# Fitting a nanobody to a Post-SET domain-containing protein

An arginine sits on one of the target's helices, a long, positively charged side chain with a leucine and an alanine nearby. What should a binder offer such a mixed surface? Our target is a Post-SET domain-containing protein from Actinomycetota, possibly just one domain of it, and our binder is a nanobody. Every structure and outcome here is inferred from computational prediction rather than measured.

The target sequence: MEGSARNDWLIENQQTVRSANERLQAVAAGVVPTDQLVPFLCECADGSCLGRVDMKVAEYDEIHSDRDRYSIIHDHELANGEAVIEERALFDVVSKRMNQAV

The starting nanobody: EVQLVESGGGLVQAGGSLRLSCAASGSISGFLLAGWYRQAPGKQRVVVASIVSDGGTDYSNSVKGRFTISRDNAKNTVYLQMNSLKPEDTAVYYCWLLSLSLQDYWGQGTQVTVSS

Modelled complex:
């Protein structure tokens, strides 16, 4: 019933989380060893998610060089228009572009 | 071990202001990322604001222009200045922090109640 309005809220929350992760990546690149896993915030659509996705800073940067890609804990909630495009060992990579391509 | 302690919550009339503080109770090496999230009665928890160790900030749309996150690195303390409060800001506010040693810390929460 409230799926569209809830989805708009979930998308805004994801973007806030993504922005925080991008800043975390930039700061961590200067202070943590390159092989150290960093517990980035899970970028799933669930606004109550407290989960973390562990990856190296360079891996985060590689994945998110495409602005439509997000990293989430396996099987976590997707927003409308998102699809899992890659399953990695510790997390899934999702893309908003998969459902928006015409 | 290290615990985060929130303070500054309480009851305030609509249009009023509160300042929340979040301080570590023990030794930490500093932080990479810190922030606030809130949970209103019957609703999901949501991220409200975040701040990175270099000073960069992000806000949810519902609080932009009204709330300001800031920090005092010497005290390892994070603040949330909340202005122009509305009844819909009523929630338990939690702080969280990721340290330079990559340890997560969570507070127990502080209640903010905004009366109409």
């Amino acid at each position: 019933m409230e799926g569209s309005a809830r989805n708009d809220w979930l998308i805004e929350n994801q973007q806030t989380v993504r922005s925080a992760n991008e800043r975390l990546q930039a700061v961590a690149a200067g202070v943590v060893p390159t092989d150290q896993l960093v517990p980035f915030l899970c970028e799933c659509a669930d606004g109550s998610c407290l989960g973390r996705v562990d990856m190296k800073v360079a891996e985060y940067d590689e994945i998110h060089s495409d602005r439509d890609r997000y990293s989430i804990i396996h099987d976590h909630e997707l927003a409308n228009g998102e699809a899992v495009i890659e399953e990695r060992a510790l997390f899934d990579v999702v893309s908003k572009r998969m459902n928006q391509a015409v | 071990e290290v615990q985060l302690v929130e303070s500054g919550g309480g009851l305030v009339q609509a249009g009023g202001s509160l300042r929340l503080s979040c301080a570590a109770s023990g030794s930490i090496s500093g932080f990479l990322l810190a922030g606030w999230y809130r949970q209103a009665p019957g609703k999901q928890r949501v991220v409200v604001a975040s701040i990175v160790s270099d000073g960069g900030t992000d806000y949810s749309n519902s609080v932009k222009g009204r709330f300001t996150i800031s920090r005092d690195n010497a005290k390892n303390t994070v603040y949330l200045q909340m202005n122009s409060l509305k009844p819909e800001d009523t929630a338990v506010y939690y702080c969280w922090l990721l340290s330079l040693s990559l340890q997560d810390y969570w507070g127990q929460g502080t209640q903010v109640t905004v009366s109409s």

Numbering is sequential along each chain, with no antibody scheme applied. Each round mutates the working design, the best so far. The starting nanobody has no reliably modelled position on the target.

## 1. Leu98→Trp

With Leu98→Trp in CDR3, the nanobody binds about as well as before: true or false? False; it is predicted to bind worse. Neither version docks convincingly, so contacts cannot tell us why the larger side chain loses. Leucine stays.

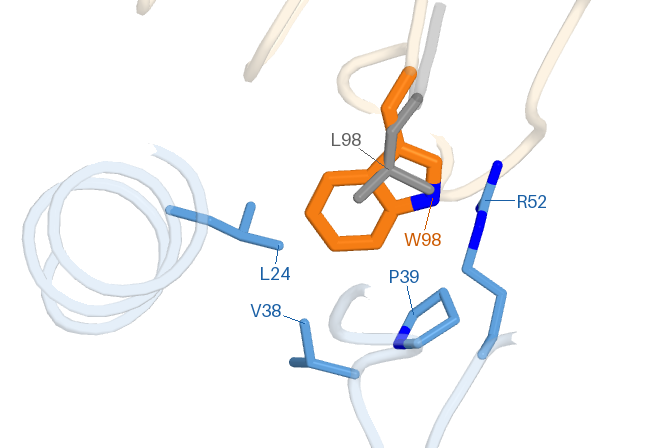
Leu98→Trp near target Leu24, Val38, Pro39 and Arg52, with the old side chain gray, the new one orange and target residues blue. These views use one predicted model apiece and draw its polar contacts as dashes; a bond that most other predictions lack is treated as absent in the text.

## 2. Asp58→Gly and Leu100→Ile

How does binding shift, if at all, with Asp58→Gly in CDR2 and Leu100→Ile in CDR3? The prediction shifts downward. One mutation removes a charge and the other moves a branch point, but with placement still uncertain we can blame neither. Both are dropped.

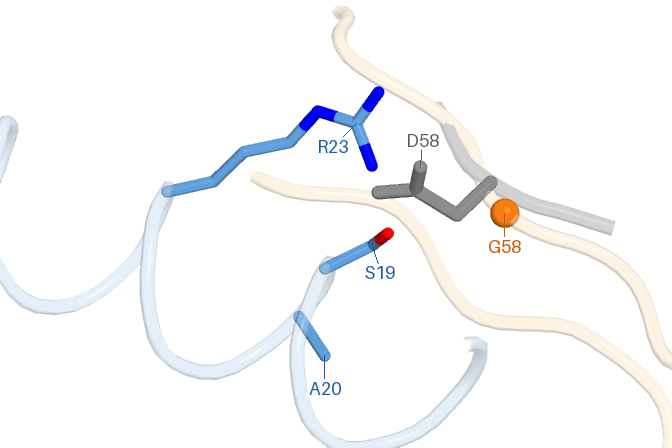
Asp58→Gly with target Ser19, Ala20 and Arg23.

## 3. Ser53→Gly and Asp58→Tyr

Do Ser53→Gly and Asp58→Tyr, both in CDR2, disrupt association? No, predicted association is about the same. Added flexibility and an aromatic ring still yield no dependable model of the complex, and we keep the starting sequence.

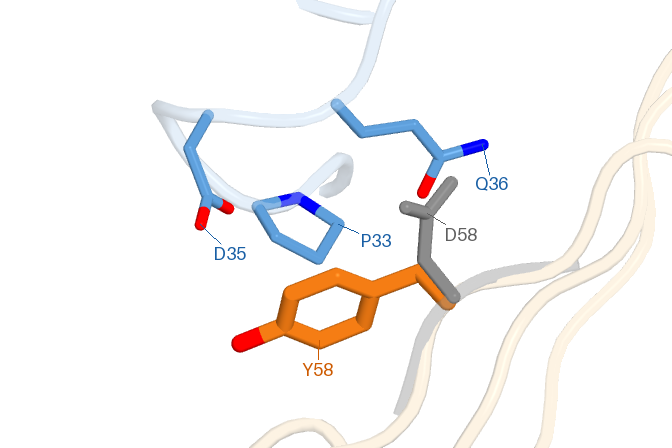
Asp58→Tyr near target Pro33, Asp35 and Gln36, with the old binder laid onto the new pose.

## 4. Leu32→Phe and Asp104→Tyr

Do Leu32→Phe in CDR1 and Asp104→Tyr in CDR3 make a better binder? Yes, a far better one in the prediction, and a well-defined complex appears.

Phe32 lies against target Leu24, Val27, Val31 and Val32, a greasy patch where a helix runs into a loop. Tyr104 rests on target Pro39, Leu41 and Arg52 and hydrogen-bonds to the backbone of Pro39. Broad rings suit both surfaces, though this round cannot divide the credit. The pair enters the working design.

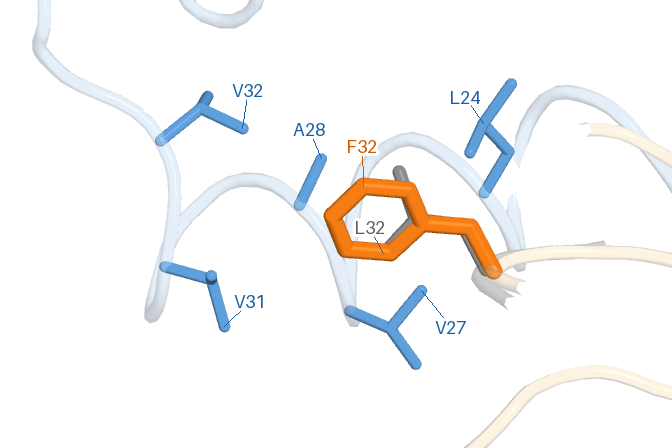
Leu32→Phe with target Leu24, Val27, Ala28, Val31 and Val32.

## 5. Gly56→Glu and Tyr104→Arg

Gly56→Glu in CDR2 with Tyr104→Arg in CDR3 leaves binding roughly unchanged: true or false? False; predicted binding is far worse, and the model can no longer place the nanobody reliably.

Gly56 only grazed target Arg23, whereas Tyr104 supplied both packing and a hydrogen bond. Setting a positive charge beside target Arg52 may be costly, but the glutamate could also contribute. We keep neither.

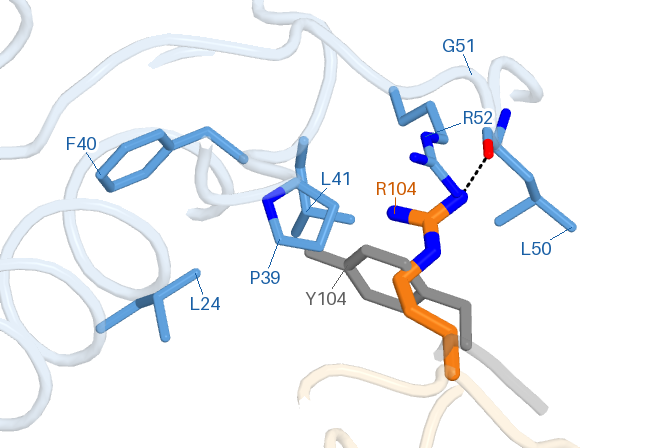
Tyr104→Arg with target residues including Pro39, Leu41 and Arg52.

## 6. Asp58→Glu

Which way does Asp58→Glu move binding? In the prediction, it hardly moves. Asp58 forms a salt bridge with target Arg23 and a hydrogen bond with target Ser19. Glutamate, one carbon longer, retains the bridge and touches Ser19 without bonding to it. The hydrogen bond therefore seems to count for little. Aspartate stays.

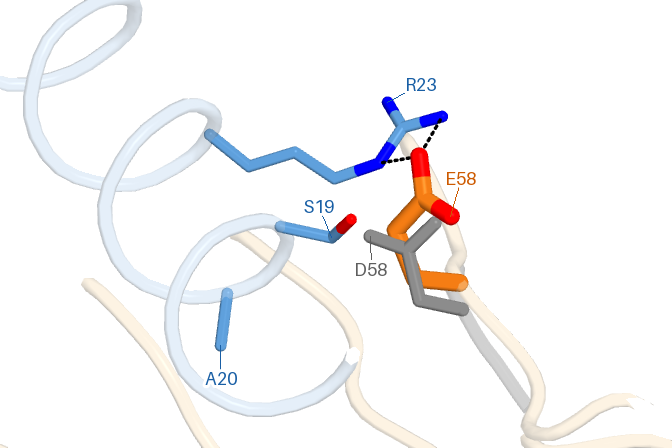
Asp58→Glu with target Ser19, Ala20 and Arg23.

## 7. Tyr104→Gln

Does Tyr104→Gln disrupt association? Yes, it is predicted to do so severely. Glutamine still reaches target Arg52, but loses the packing on Pro39 and Leu41 and the backbone hydrogen bond.

This time position 104 changes alone, so we can say that tyrosine matters. A flexible amide apparently cannot replace a ring that covers nonpolar surface while presenting a hydroxyl. Tyrosine remains.

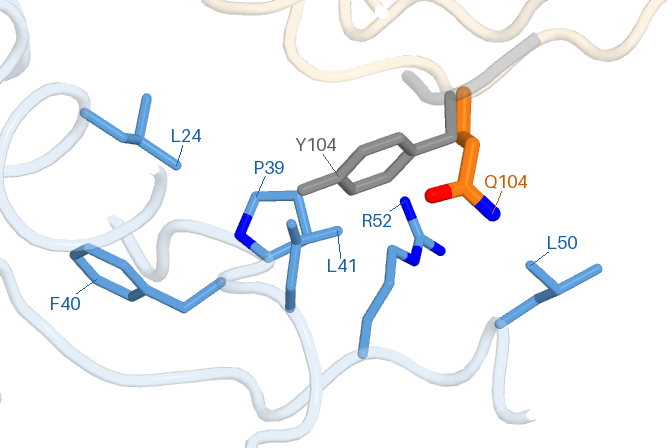
Tyr104→Gln with target residues including Pro39, Leu41 and Arg52.

## 8. Leu33→Gln

Is the Leu33→Gln variant, changed in CDR1, better than the working design? Yes, it is the better predicted binder. Leucine touched target Ala20 and Leu24. Glutamine gives up Leu24, stays against Ala20 and hydrogen-bonds to that residue's backbone. Next door, the binder's Phe32 gains contact with target Ala28.

Even a nonpolar residue offers polar backbone atoms, and using them plausibly helps here. Gln33 is carried forward.

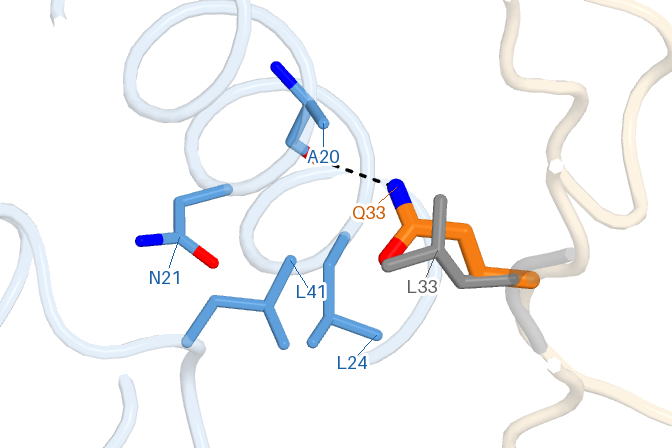
Leu33→Gln with target Ala20, Asn21, Leu24 and Leu41.

## 9. Leu98→Lys

Leu98→Lys binds about as well as the working design: true or false? False; computed binding is far worse, and the docking becomes unreliable. Leu98 sat against target Leu24. Lysine probably brings a charge into a nonpolar spot where shedding its water is expensive. We retain leucine.

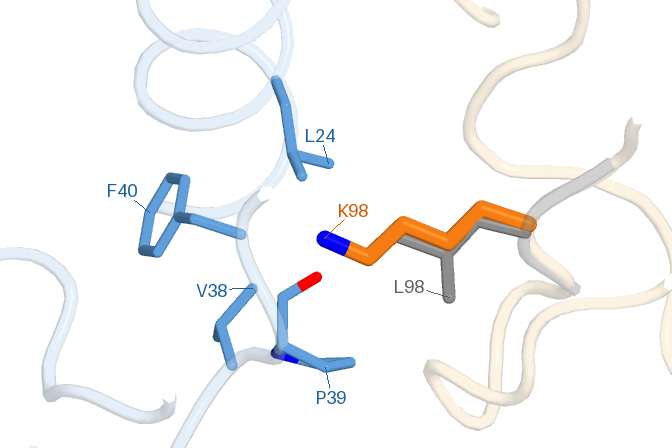
Leu98→Lys near target Leu24, Val38, Pro39 and Phe40, with the variant laid onto the earlier design's pose.

## 10. Ser50→Gly and Asp54→Asn

What happens to binding with Ser50→Gly and Asp54→Asn in CDR2? The prediction drops steeply. Position 50 loses a faint contact with target Ala20, while Asn54 touches target Val27 just as aspartate did. Elsewhere, binder Phe32 loses target Ala28, and binder Arg45 gains a hydrogen bond to the backbone of target Ser48. These modest changes do not explain so large a fall. Both mutations are discarded.

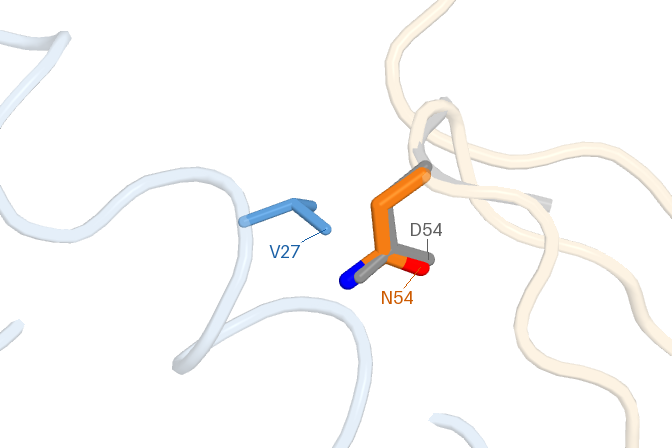
Asp54→Asn with target Val27.

## 11. Val52→Ile and Gly56→Phe

Do Val52→Ile and Gly56→Phe, both in CDR2, disrupt association? Yes, badly, according to the model. Ile52 keeps valine's contacts with target Arg23 and Val27, and Phe56 leans on Arg23, which glycine only brushed.

However, the backbone of binder Thr57 loses its hydrogen bond to Arg23, and binder Asp58 loses its packing on target Ser19. The added bulk may displace the loop, though we cannot say which mutation is responsible. Neither is kept.

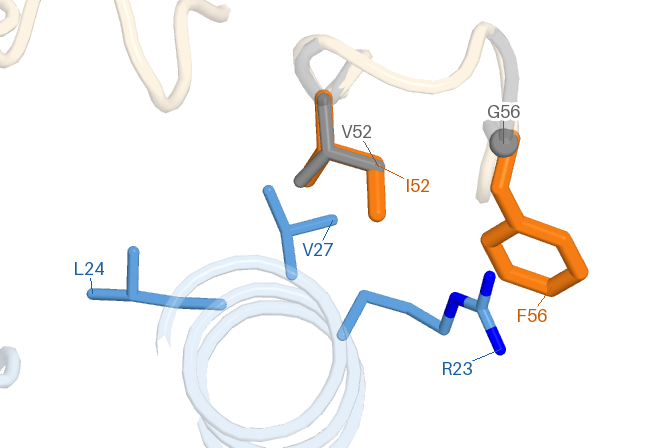
Val52→Ile and Gly56→Phe with target Arg23, Leu24 and Val27.

## 12. Phe32→Leu and Gln33→Glu

Do Phe32→Leu and Gln33→Glu improve on the working design? No, the predicted binder is poorer. Leu32 holds target Leu24 and Val27 but no longer reaches Ala28, Val31 or Val32. Glu33 touches target Leu24 and loses the bond to Ala20.

A charged carboxylate cannot donate a hydrogen bond to a backbone carbonyl as an amide can. Either loss could matter, and both mutations are set aside.

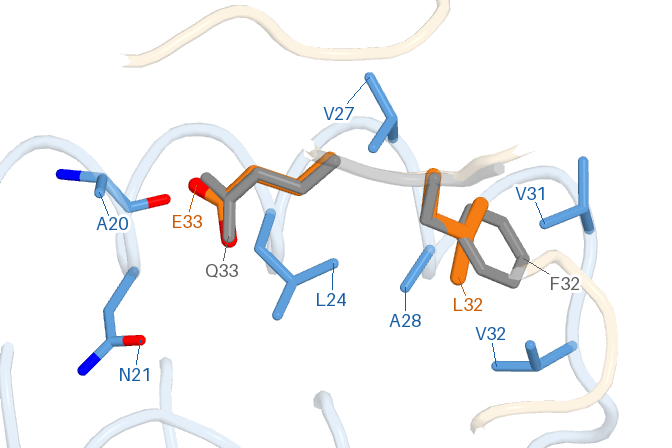
Phe32→Leu and Gln33→Glu with target residues including Ala20, Leu24, Val27 and Val31.

## 13. Asp58→Val

Asp58→Val makes little difference to binding: true or false? False; the variant is predicted to bind better. Valine still lies against target Ser19 and Arg23, but has neither the hydrogen bond nor the salt bridge. Binder Thr57 also loses its backbone bond to Arg23, and binder Asn61 its packing on target Glu12.

The lost contacts do not explain a gain. Perhaps the salt bridge barely repaid the cost of stripping water from the acid, while valine fits against arginine's hydrocarbon stem without that cost. Val58 joins the working design.

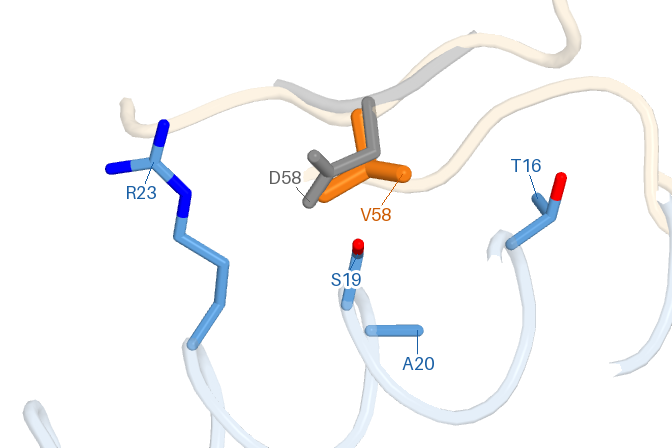
Asp58→Val with target Thr16, Ser19, Ala20 and Arg23.

## 14. Phe32→Gly and Leu98→Tyr

Where does binding go with Phe32→Gly and Leu98→Tyr? Sharply down, in the prediction. Gly32 only skims target Leu24 and Val27. Tyr98 leaves Leu24 for target Pro39, Leu41 and Arg52, the partners of binder Tyr104, which loses its hold on Pro39.

Binder Gln33 picks up target Leu24, and binder Ser62 loses its backbone bond to target Glu12. An uncovered patch and competing rings could both contribute. We reject the pair.

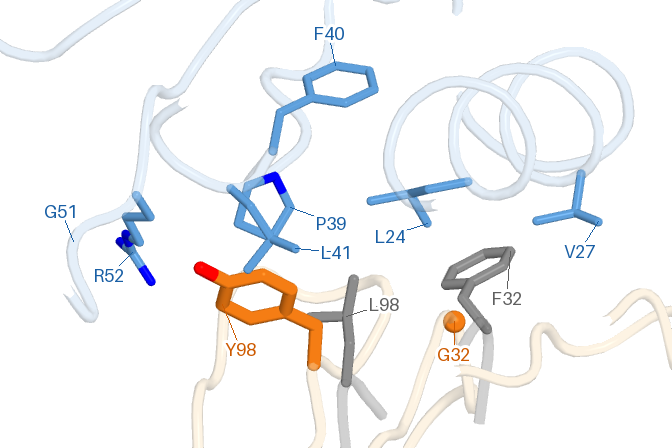
Phe32→Gly and Leu98→Tyr with target residues including Leu24, Val27, Pro39 and Arg52.

## 15. Gln33→Ile and Tyr104→Trp

Do Gln33→Ile and Tyr104→Trp disrupt association? Yes, modelled association is much weaker. Ile33 exchanges the backbone hydrogen bond to target Ala20 for packing on Ala20 and Leu24, much like the original leucine. Trp104 keeps all of tyrosine's partners and the bond to target Pro39.

Round 8 makes position 33 a suspect, but tryptophan is never tested alone and its size may also hurt. The working design stands.

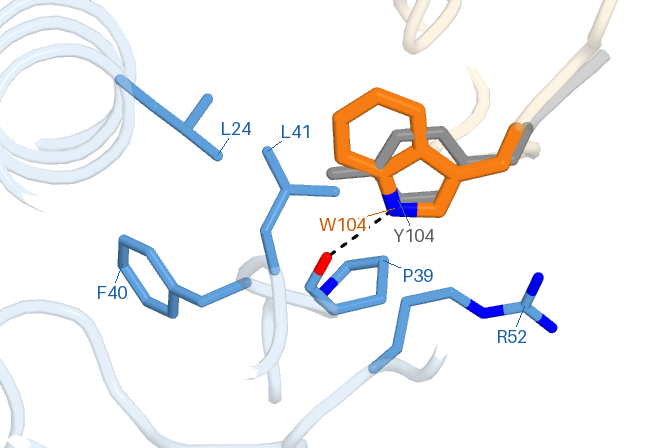
Tyr104→Trp with target residues including Pro39, Leu41 and Arg52.

## 16. Leu102→Gly

Does Leu102→Gly in CDR3 give a better binder? No, it is expected to bind less well. Leucine rested on target Gln36 and Pro39, whereas glycine scarcely meets Pro39. Binder Ser62 also loses its backbone bond to target Glu12. Reduced packing, and perhaps a looser loop, would account for the decline. Leucine stays.

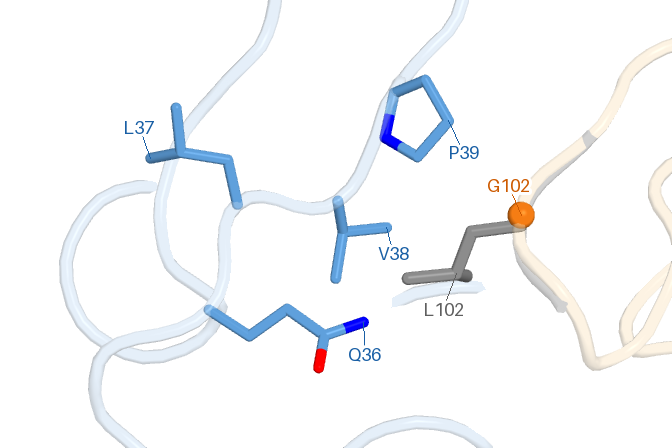
Leu102→Gly with target Gln36, Leu37, Val38 and Pro39.

## What does this target want?

The best design comes from round 13 and carries Leu32→Phe, Leu33→Gln, Asp58→Val and Asp104→Tyr. It is predicted to bind far better than the start, with a confidently modelled interface.

Its sequence: EVQLVESGGGLVQAGGSLRLSCAASGSISGFFQAGWYRQAPGKQRVVVASIVSDGGTVYSNSVKGRFTISRDNAKNTVYLQMNSLKPEDTAVYYCWLLSLSLQYYWGQGTQVTVSS

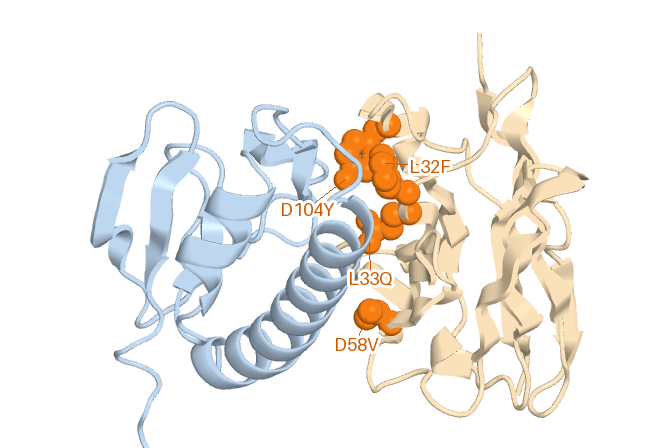
The final complex, with the target pale blue, the binder pale orange and side chains that differ from the start as orange spheres.

The predictions favor two aromatic anchors on the binder: Phe32 over the target's nonpolar patch from Leu24 to Val32, and Tyr104 across target Pro39, Leu41 and Arg52. They favor an amide at 33 to reach the backbone of target Ala20, and leucines at 98 and 102 against target Leu24 and Pro39, respectively. Facing target Arg23, a compact nonpolar Val58 does better than an acid.

Other binder contacts go untested, including Trp96 on target Leu41, framework Tyr37 and Trp106 on target Leu50, and backbone hydrogen bonds to target Glu12, Asn13, Gly47 and Ser48.

The predictions argue against lysine or tryptophan at binder position 98, glutamine at 104 and glycine at 102. Evidence from paired mutations also cautions against shrinking Phe32 or adding bulk at 52 and 56.